The target was the HTH-type transcriptional regulator SarZ.

Target sequence: MEDLYLENQLCFPLYAASKEITKYYTPLLKPLGLTYTQYLVMLVLWEKHQVTMKDLGKILCLDSGTLTPVIKKLAEKEYLTRARDTLDERIVRISLTDNGKFLAKKAETIPSEIFAHLPLEPDELVLLQKLTTKMVNNFRHTT

Starting antibody Fv, numbered sequentially along each chain: VH: QVQLVQSGAEVKKPGASVKVSCKAFGYTDDFVWIHWVRQAPGQGLEWVGWIYYLQGITNYAQKFQGRVTMTRDTSISTAYMELSRLRSDDTAVYYCARNELGEEQTYIWGQGTMVTVSS VL: DIQMTQSPSSVSASVGDRVTIACRASESINSRLNWYQQRPGKAPQLLIYAASTLQSGVPSRFSGSGSGTDFTLTINSLQPEDFATYYCQQAYGWTYTFGGGTKLEIK

All structures and effects on binding described here are computed predictions, presumably reasonable but not measured.

The first mutant carried VH L101T/VL G93A, and the predicted effect on affinity was strongly detrimental. In the starting design, VH Leu101 in CDR-H3 lay against target Asp123 and Val126, while VL Gly93 in CDR-L3 grazed target Glu121 and Pro122. The mutant could not be placed reliably on SarZ. Threonine offers less hydrophobic surface than leucine, and alanine restricts a backbone that glycine leaves flexible, so either swap could have been responsible. The starting design remained the parent.

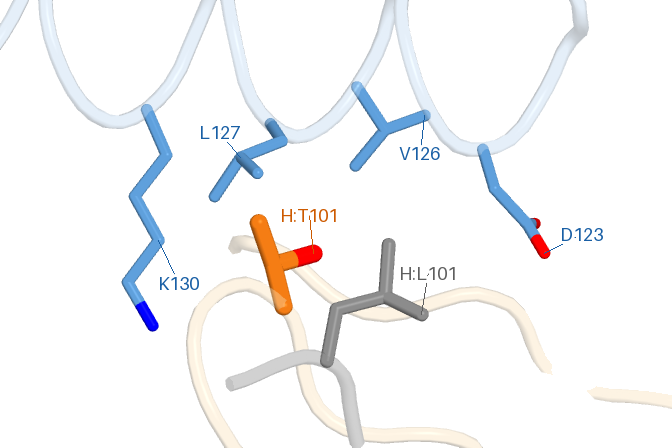
VH L101T laid onto the parent's pose, with the old side chain in gray, the new one in orange and target Asp123, Val126, Leu127 and Lys130 in blue. Dashes in these pictures mark polar contacts in a single prediction; the description keeps to bonds found in a majority of the models.

With VH Y52D/VL W94Y, modelled binding deteriorated sharply versus the parent. VH Tyr52 in CDR-H2 had contacted target Phe115, Val126 and Gln129, hydrogen bonding to the last, and VL Trp94 had covered target Phe115, Ala116, Pro122 and Leu125. No dependable binding mode emerged for the mutant. Placing a charge beside a largely nonpolar patch while shrinking another ring that covered it was plausibly costly, although the two effects could not be separated. Neither swap was kept.

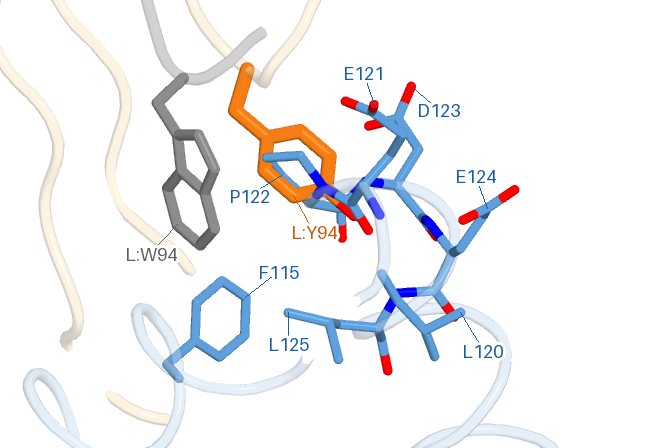
VL W94Y laid onto the parent's pose, with target Phe115 and Leu120 through Leu125.

When the binder underwent VL W94R alone, its complex with the target was predicted to form far less readily. The indole that had rested on target Phe115, Ala116, Pro122 and Leu125 gave way to a flexible, charged side chain, and the position of the Fv became uncertain. In this background, arginine apparently could not make up for the lost hydrophobic contact. The parent was unchanged.

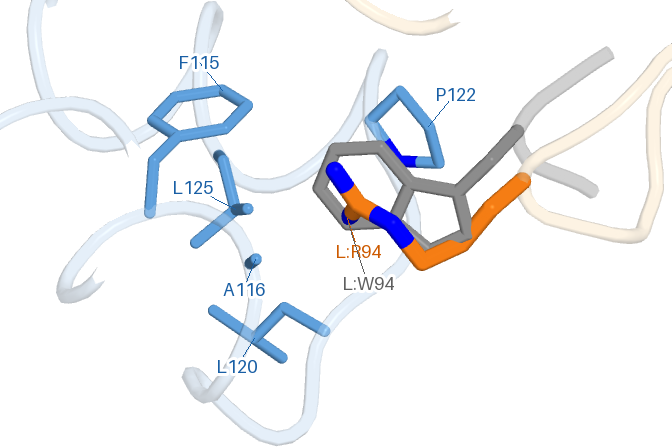
VL W94R beside target Phe115, Ala116, Leu120, Pro122 and Leu125.

Relative to the parent, VL Y92R/W94R was predicted to bind better. VL Tyr92 had leaned on target Glu121, which Arg92 only brushed. VL Arg94 gave up most of the tryptophan's footprint but touched target Ala116 and hydrogen bonded to its backbone, and VH Trp33 gained a hydrogen bond to the backbone of target Pro122. Since W94R alone had fared so poorly, Y92R made the difference in the presence of Arg94. Its light contact did not explain this, though added positive charge may have suited the acidic target residues Glu121, Asp123 and Glu124. The double mutant became the parent.

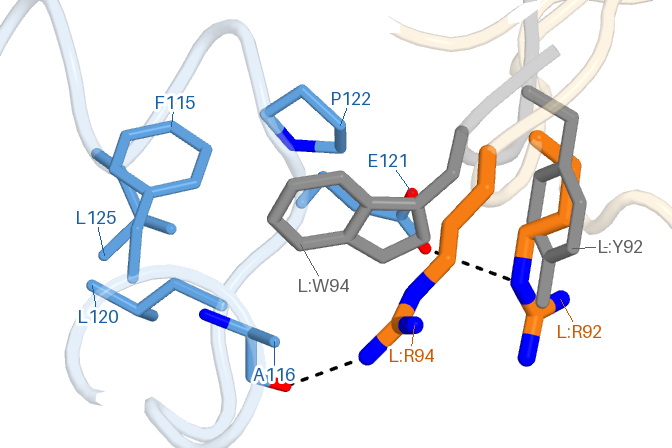
VL Y92R/W94R with target Phe115, Ala116, Leu120, Glu121, Pro122 and Leu125.

For VH N99L/E104V, computed binding deteriorated relative to the parent. Neither CDR-H3 position held a consistent contact with SarZ before or after the swaps, yet the interface shifted. VH Trp50 and VL Arg94 picked up target Phe115, whereas VH Asp29 lost its salt bridge to target Lys130 and VH Phe31 lost target Lys130 and Thr133. The swaps may have acted indirectly through loop shape, with the losses in CDR-H1 outweighing the gains. Both were discarded.

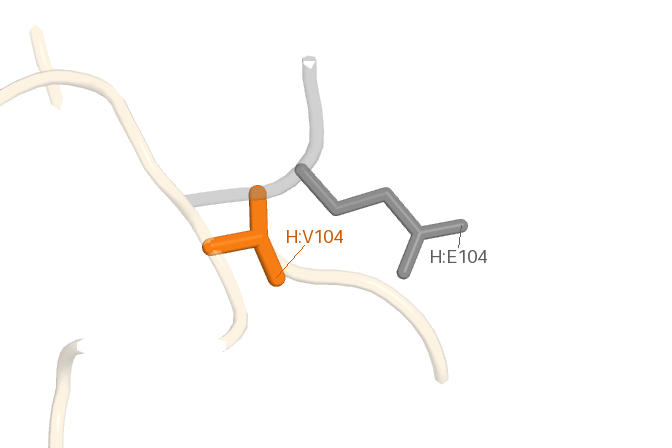
VH E104V, with no target residue close enough to be drawn.

The swap VH G102Y was predicted to destabilize the complex with the target. VH Gly102 had made no lasting contact with SarZ, and the tyrosine mutant had no well-defined placement, so contacts offered no explanation. The CDR-H3 loop may have needed a small or flexible residue next to VH Leu101. Glycine was retained.

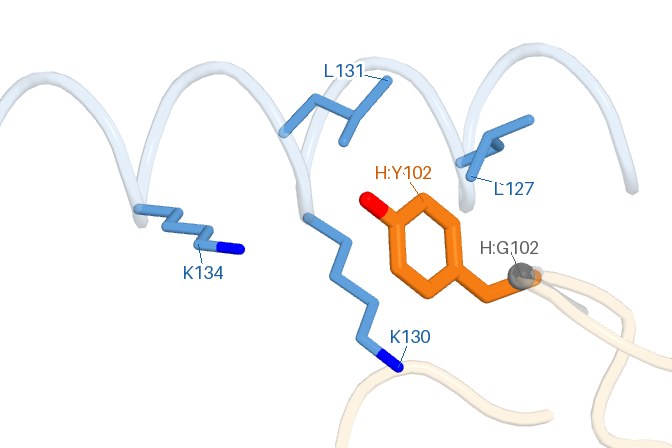
VH G102Y near target Leu127, Lys130, Leu131 and Lys134.

The expected effect of VH D29Y/Y52F on affinity was severely detrimental. The first swap removed the carboxylate that paired with target Lys130. The second preserved the ring that had met target Phe115 and Val126 but removed the hydroxyl, the likely hydrogen-bonding partner of target Gln129. The mutant gave no trustworthy arrangement on SarZ, suggesting that at least one of these polar interactions mattered, and it was not carried forward.

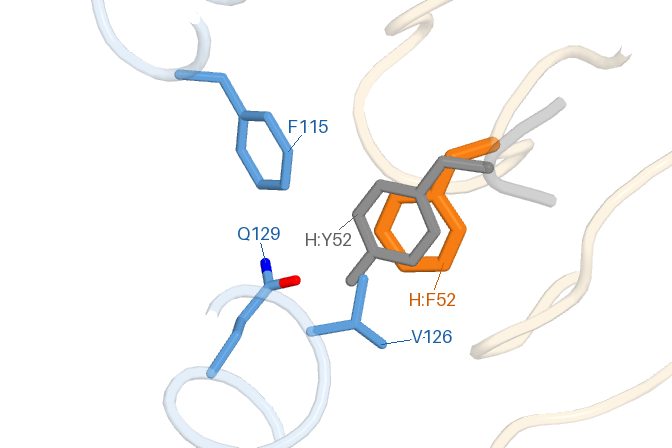
VH Y52F with target Phe115, Val126 and Gln129.

With VH Q55E/Q105Y, predicted binding fell far below that of the parent. VH Gln55 in CDR-H2 had only skimmed target Phe115 and Gln129, and VH Gln105 in CDR-H3 had no regular partner on SarZ. Despite these marginal roles, the mutant could not be positioned with confidence. This pair alone did not show whether the new charge or the new ring was at fault, and the parent was kept.

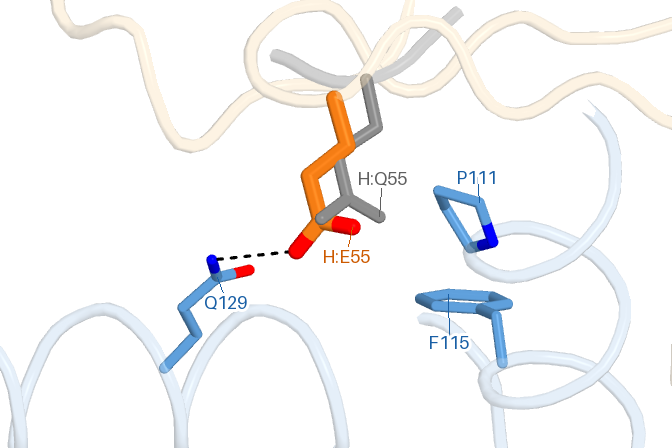
VH Q55E from the double mutant, with target Pro111, Phe115 and Gln129.

When the binder underwent VH Q55E by itself, the complex was expected to form much less readily. Again no reliable binding mode was found, so this swap was sufficient for a large loss without VH Q105Y. Glutamate is about the size of glutamine, which pointed to charge as the cause. A carboxylate would be costly to desolvate beside target Pro111 and Phe115, where glutamine had made only light contact with the latter. The swap was rejected.

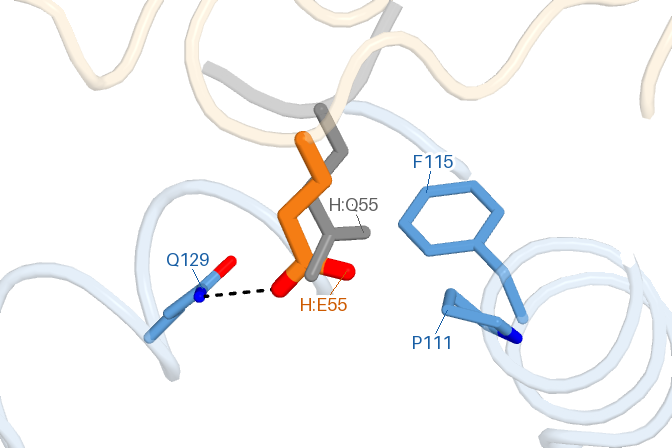
VH Q55E as a single swap, with target Pro111, Phe115 and Gln129.

Relative to the parent, VH Y52M was predicted to bind far worse. Methionine is hydrophobic, but it has neither the flat ring that VH Tyr52 presented to target Phe115 and Val126 nor a hydroxyl for target Gln129. The mutant's contacts could not be assigned. Together with the earlier aspartate and phenylalanine mutants, each of which carried a second swap, this suggested that hydrophobicity alone was insufficient here. Tyrosine stayed in the parent.

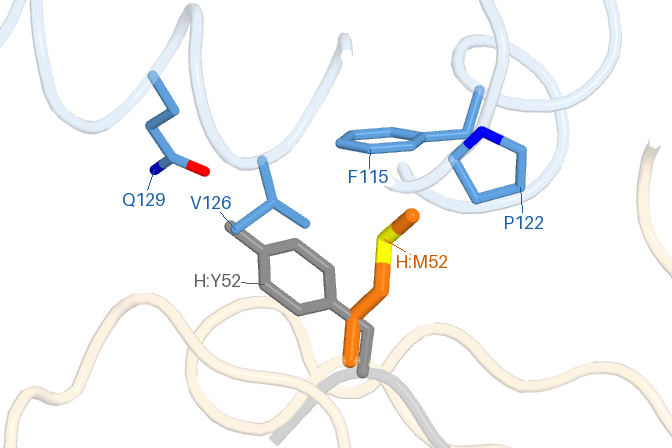
VH Y52M among target Phe115, Pro122, Val126 and Gln129.

For VH Q55M, modelled binding improved relative to the parent. Where glutamine had scarcely reached SarZ, methionine settled against target Pro111 and Phe115. The gain came even though VH Trp33 lost its contact with target Phe115 and its hydrogen bond to the backbone of target Pro122. A nonpolar environment at this site would account for both the benefit of methionine and the cost of glutamate. This mutant became the parent, retaining VL Y92R/W94R.

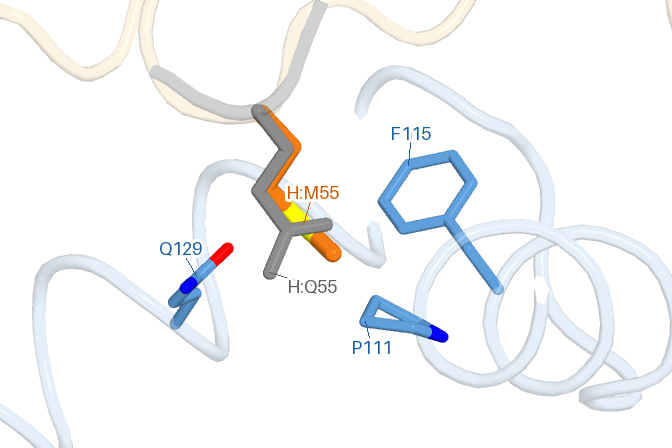
VH Q55M with target Pro111, Phe115 and Gln129.

The computed outcome of VH F31P/VL G93E was a greatly destabilized complex. VH Phe31 had lain along Gln129, Lys130 and Thr133 of a target helix, and the backbone of VL Gly93 by now hydrogen bonded to target Glu121. The mutant had no convincing placement. Proline removed the aromatic surface and constrained CDR-H1, while glutamate brought bulk and negative charge next to an acidic target residue. Either could have caused the loss, and neither was kept.

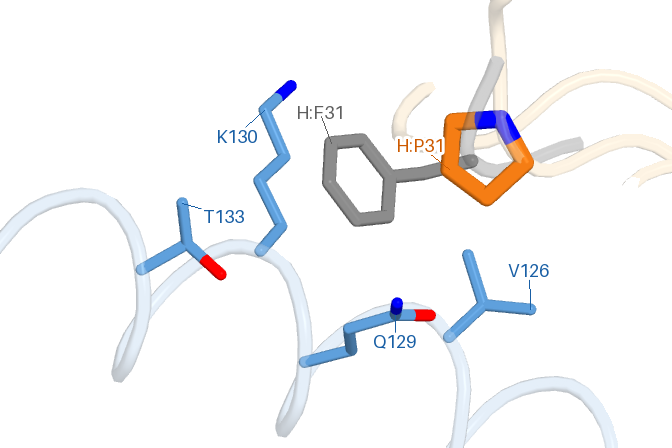
VH F31P with target Val126, Gln129, Lys130 and Thr133.

The predicted effect of VL R94S on affinity was detrimental. VL Arg94 had contacted target Ala116 and Pro122 and hydrogen bonded to the Ala116 backbone, whereas serine made only glancing contact with Pro122. Serine was probably too short to span the gap that tryptophan, and later arginine alongside VL Arg92, had bridged. Arginine was retained.

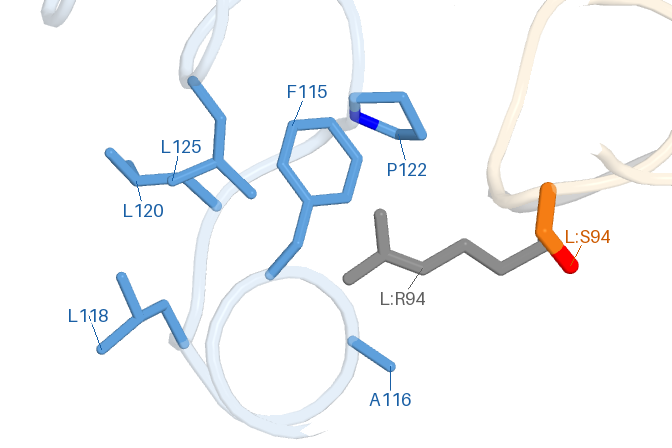
VL R94S with target Phe115, Ala116, Leu118, Leu120, Pro122 and Leu125.

With VH W33L, predicted binding improved greatly over the parent. VH Trp33 in CDR-H1 had been touching target Pro122 and Asp123. Leucine kept both and also reached target Val126, while VH Met55 lost contact with target Phe115. The tryptophan had already shed its earlier hydrogen bonds, so a smaller, branched side chain may have fitted this end of the helix more easily. The modest change in contacts did not fully explain the size of the gain. The swap was kept.

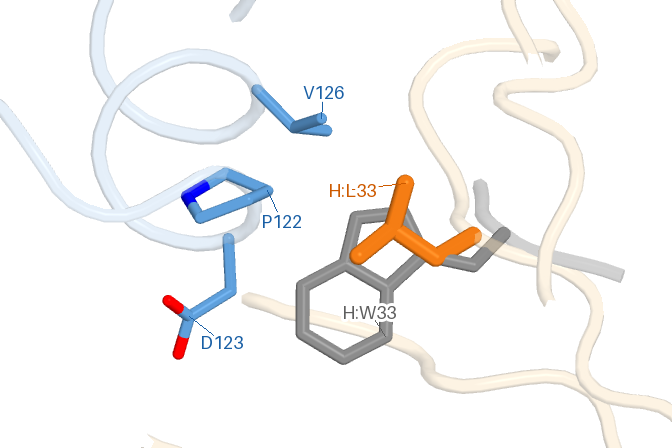
VH W33L with target Pro122, Asp123 and Val126.

The best design overall combined VH W33L/Q55M with VL Y92R/W94R. It was predicted to bind far better than the starting Fv, and its interface was modelled with confidence.

Final sequence: VH: QVQLVQSGAEVKKPGASVKVSCKAFGYTDDFVLIHWVRQAPGQGLEWVGWIYYLMGITNYAQKFQGRVTMTRDTSISTAYMELSRLRSDDTAVYYCARNELGEEQTYIWGQGTMVTVSS VL: DIQMTQSPSSVSASVGDRVTIACRASESINSRLNWYQQRPGKAPQLLIYAASTLQSGVPSRFSGSGSGTDFTLTINSLQPEDFATYYCQQARGRTYTFGGGTKLEIK

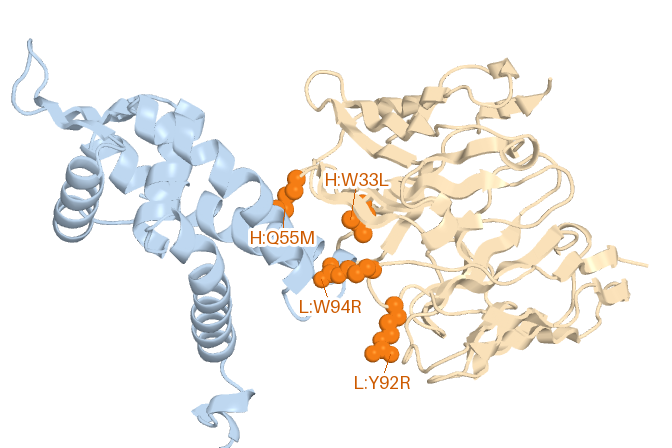
The whole final complex, with SarZ in pale blue, the Fv in pale orange and the side chains that differ from the start as orange spheres.

Overall, the predictions favored a binder that covered the nonpolar surface of SarZ around Pro111, Phe115, Pro122 and Val126 and supplied polar partners at its edges. They favored tyrosine at VH 52, with a ring for target Phe115 and Val126 and a hydrogen bond to target Gln129, a compact hydrophobic leucine at VH 33, and an uncharged methionine at VH 55 against target Pro111. VH Phe31 and Leu101 extended the contact along the target helix, although neither was changed in isolation. VH Trp50 and Ile57, which were never varied, added cover over target Pro122 and Phe115, respectively.

At the edges, the favored design paired VH Asp29 with target Lys130 and VL Arg32 with target Asp123 and Glu124, and the backbone of VL Gly93 bonded to target Glu121. The long side chain of VL Arg94 reached the backbone of target Phe115 and Ala116, but was preferred over tryptophan only together with VL Arg92. The predictions argued against negative charge at VH 55, replacing VH Tyr52, a bulky ring at VH 102 and a short side chain at VL 94. On the weaker evidence of paired swaps, they also favored keeping VH Asp29, VH Phe31 and VL Gly93, and leaving CDR-H3 intact even where it did not touch SarZ.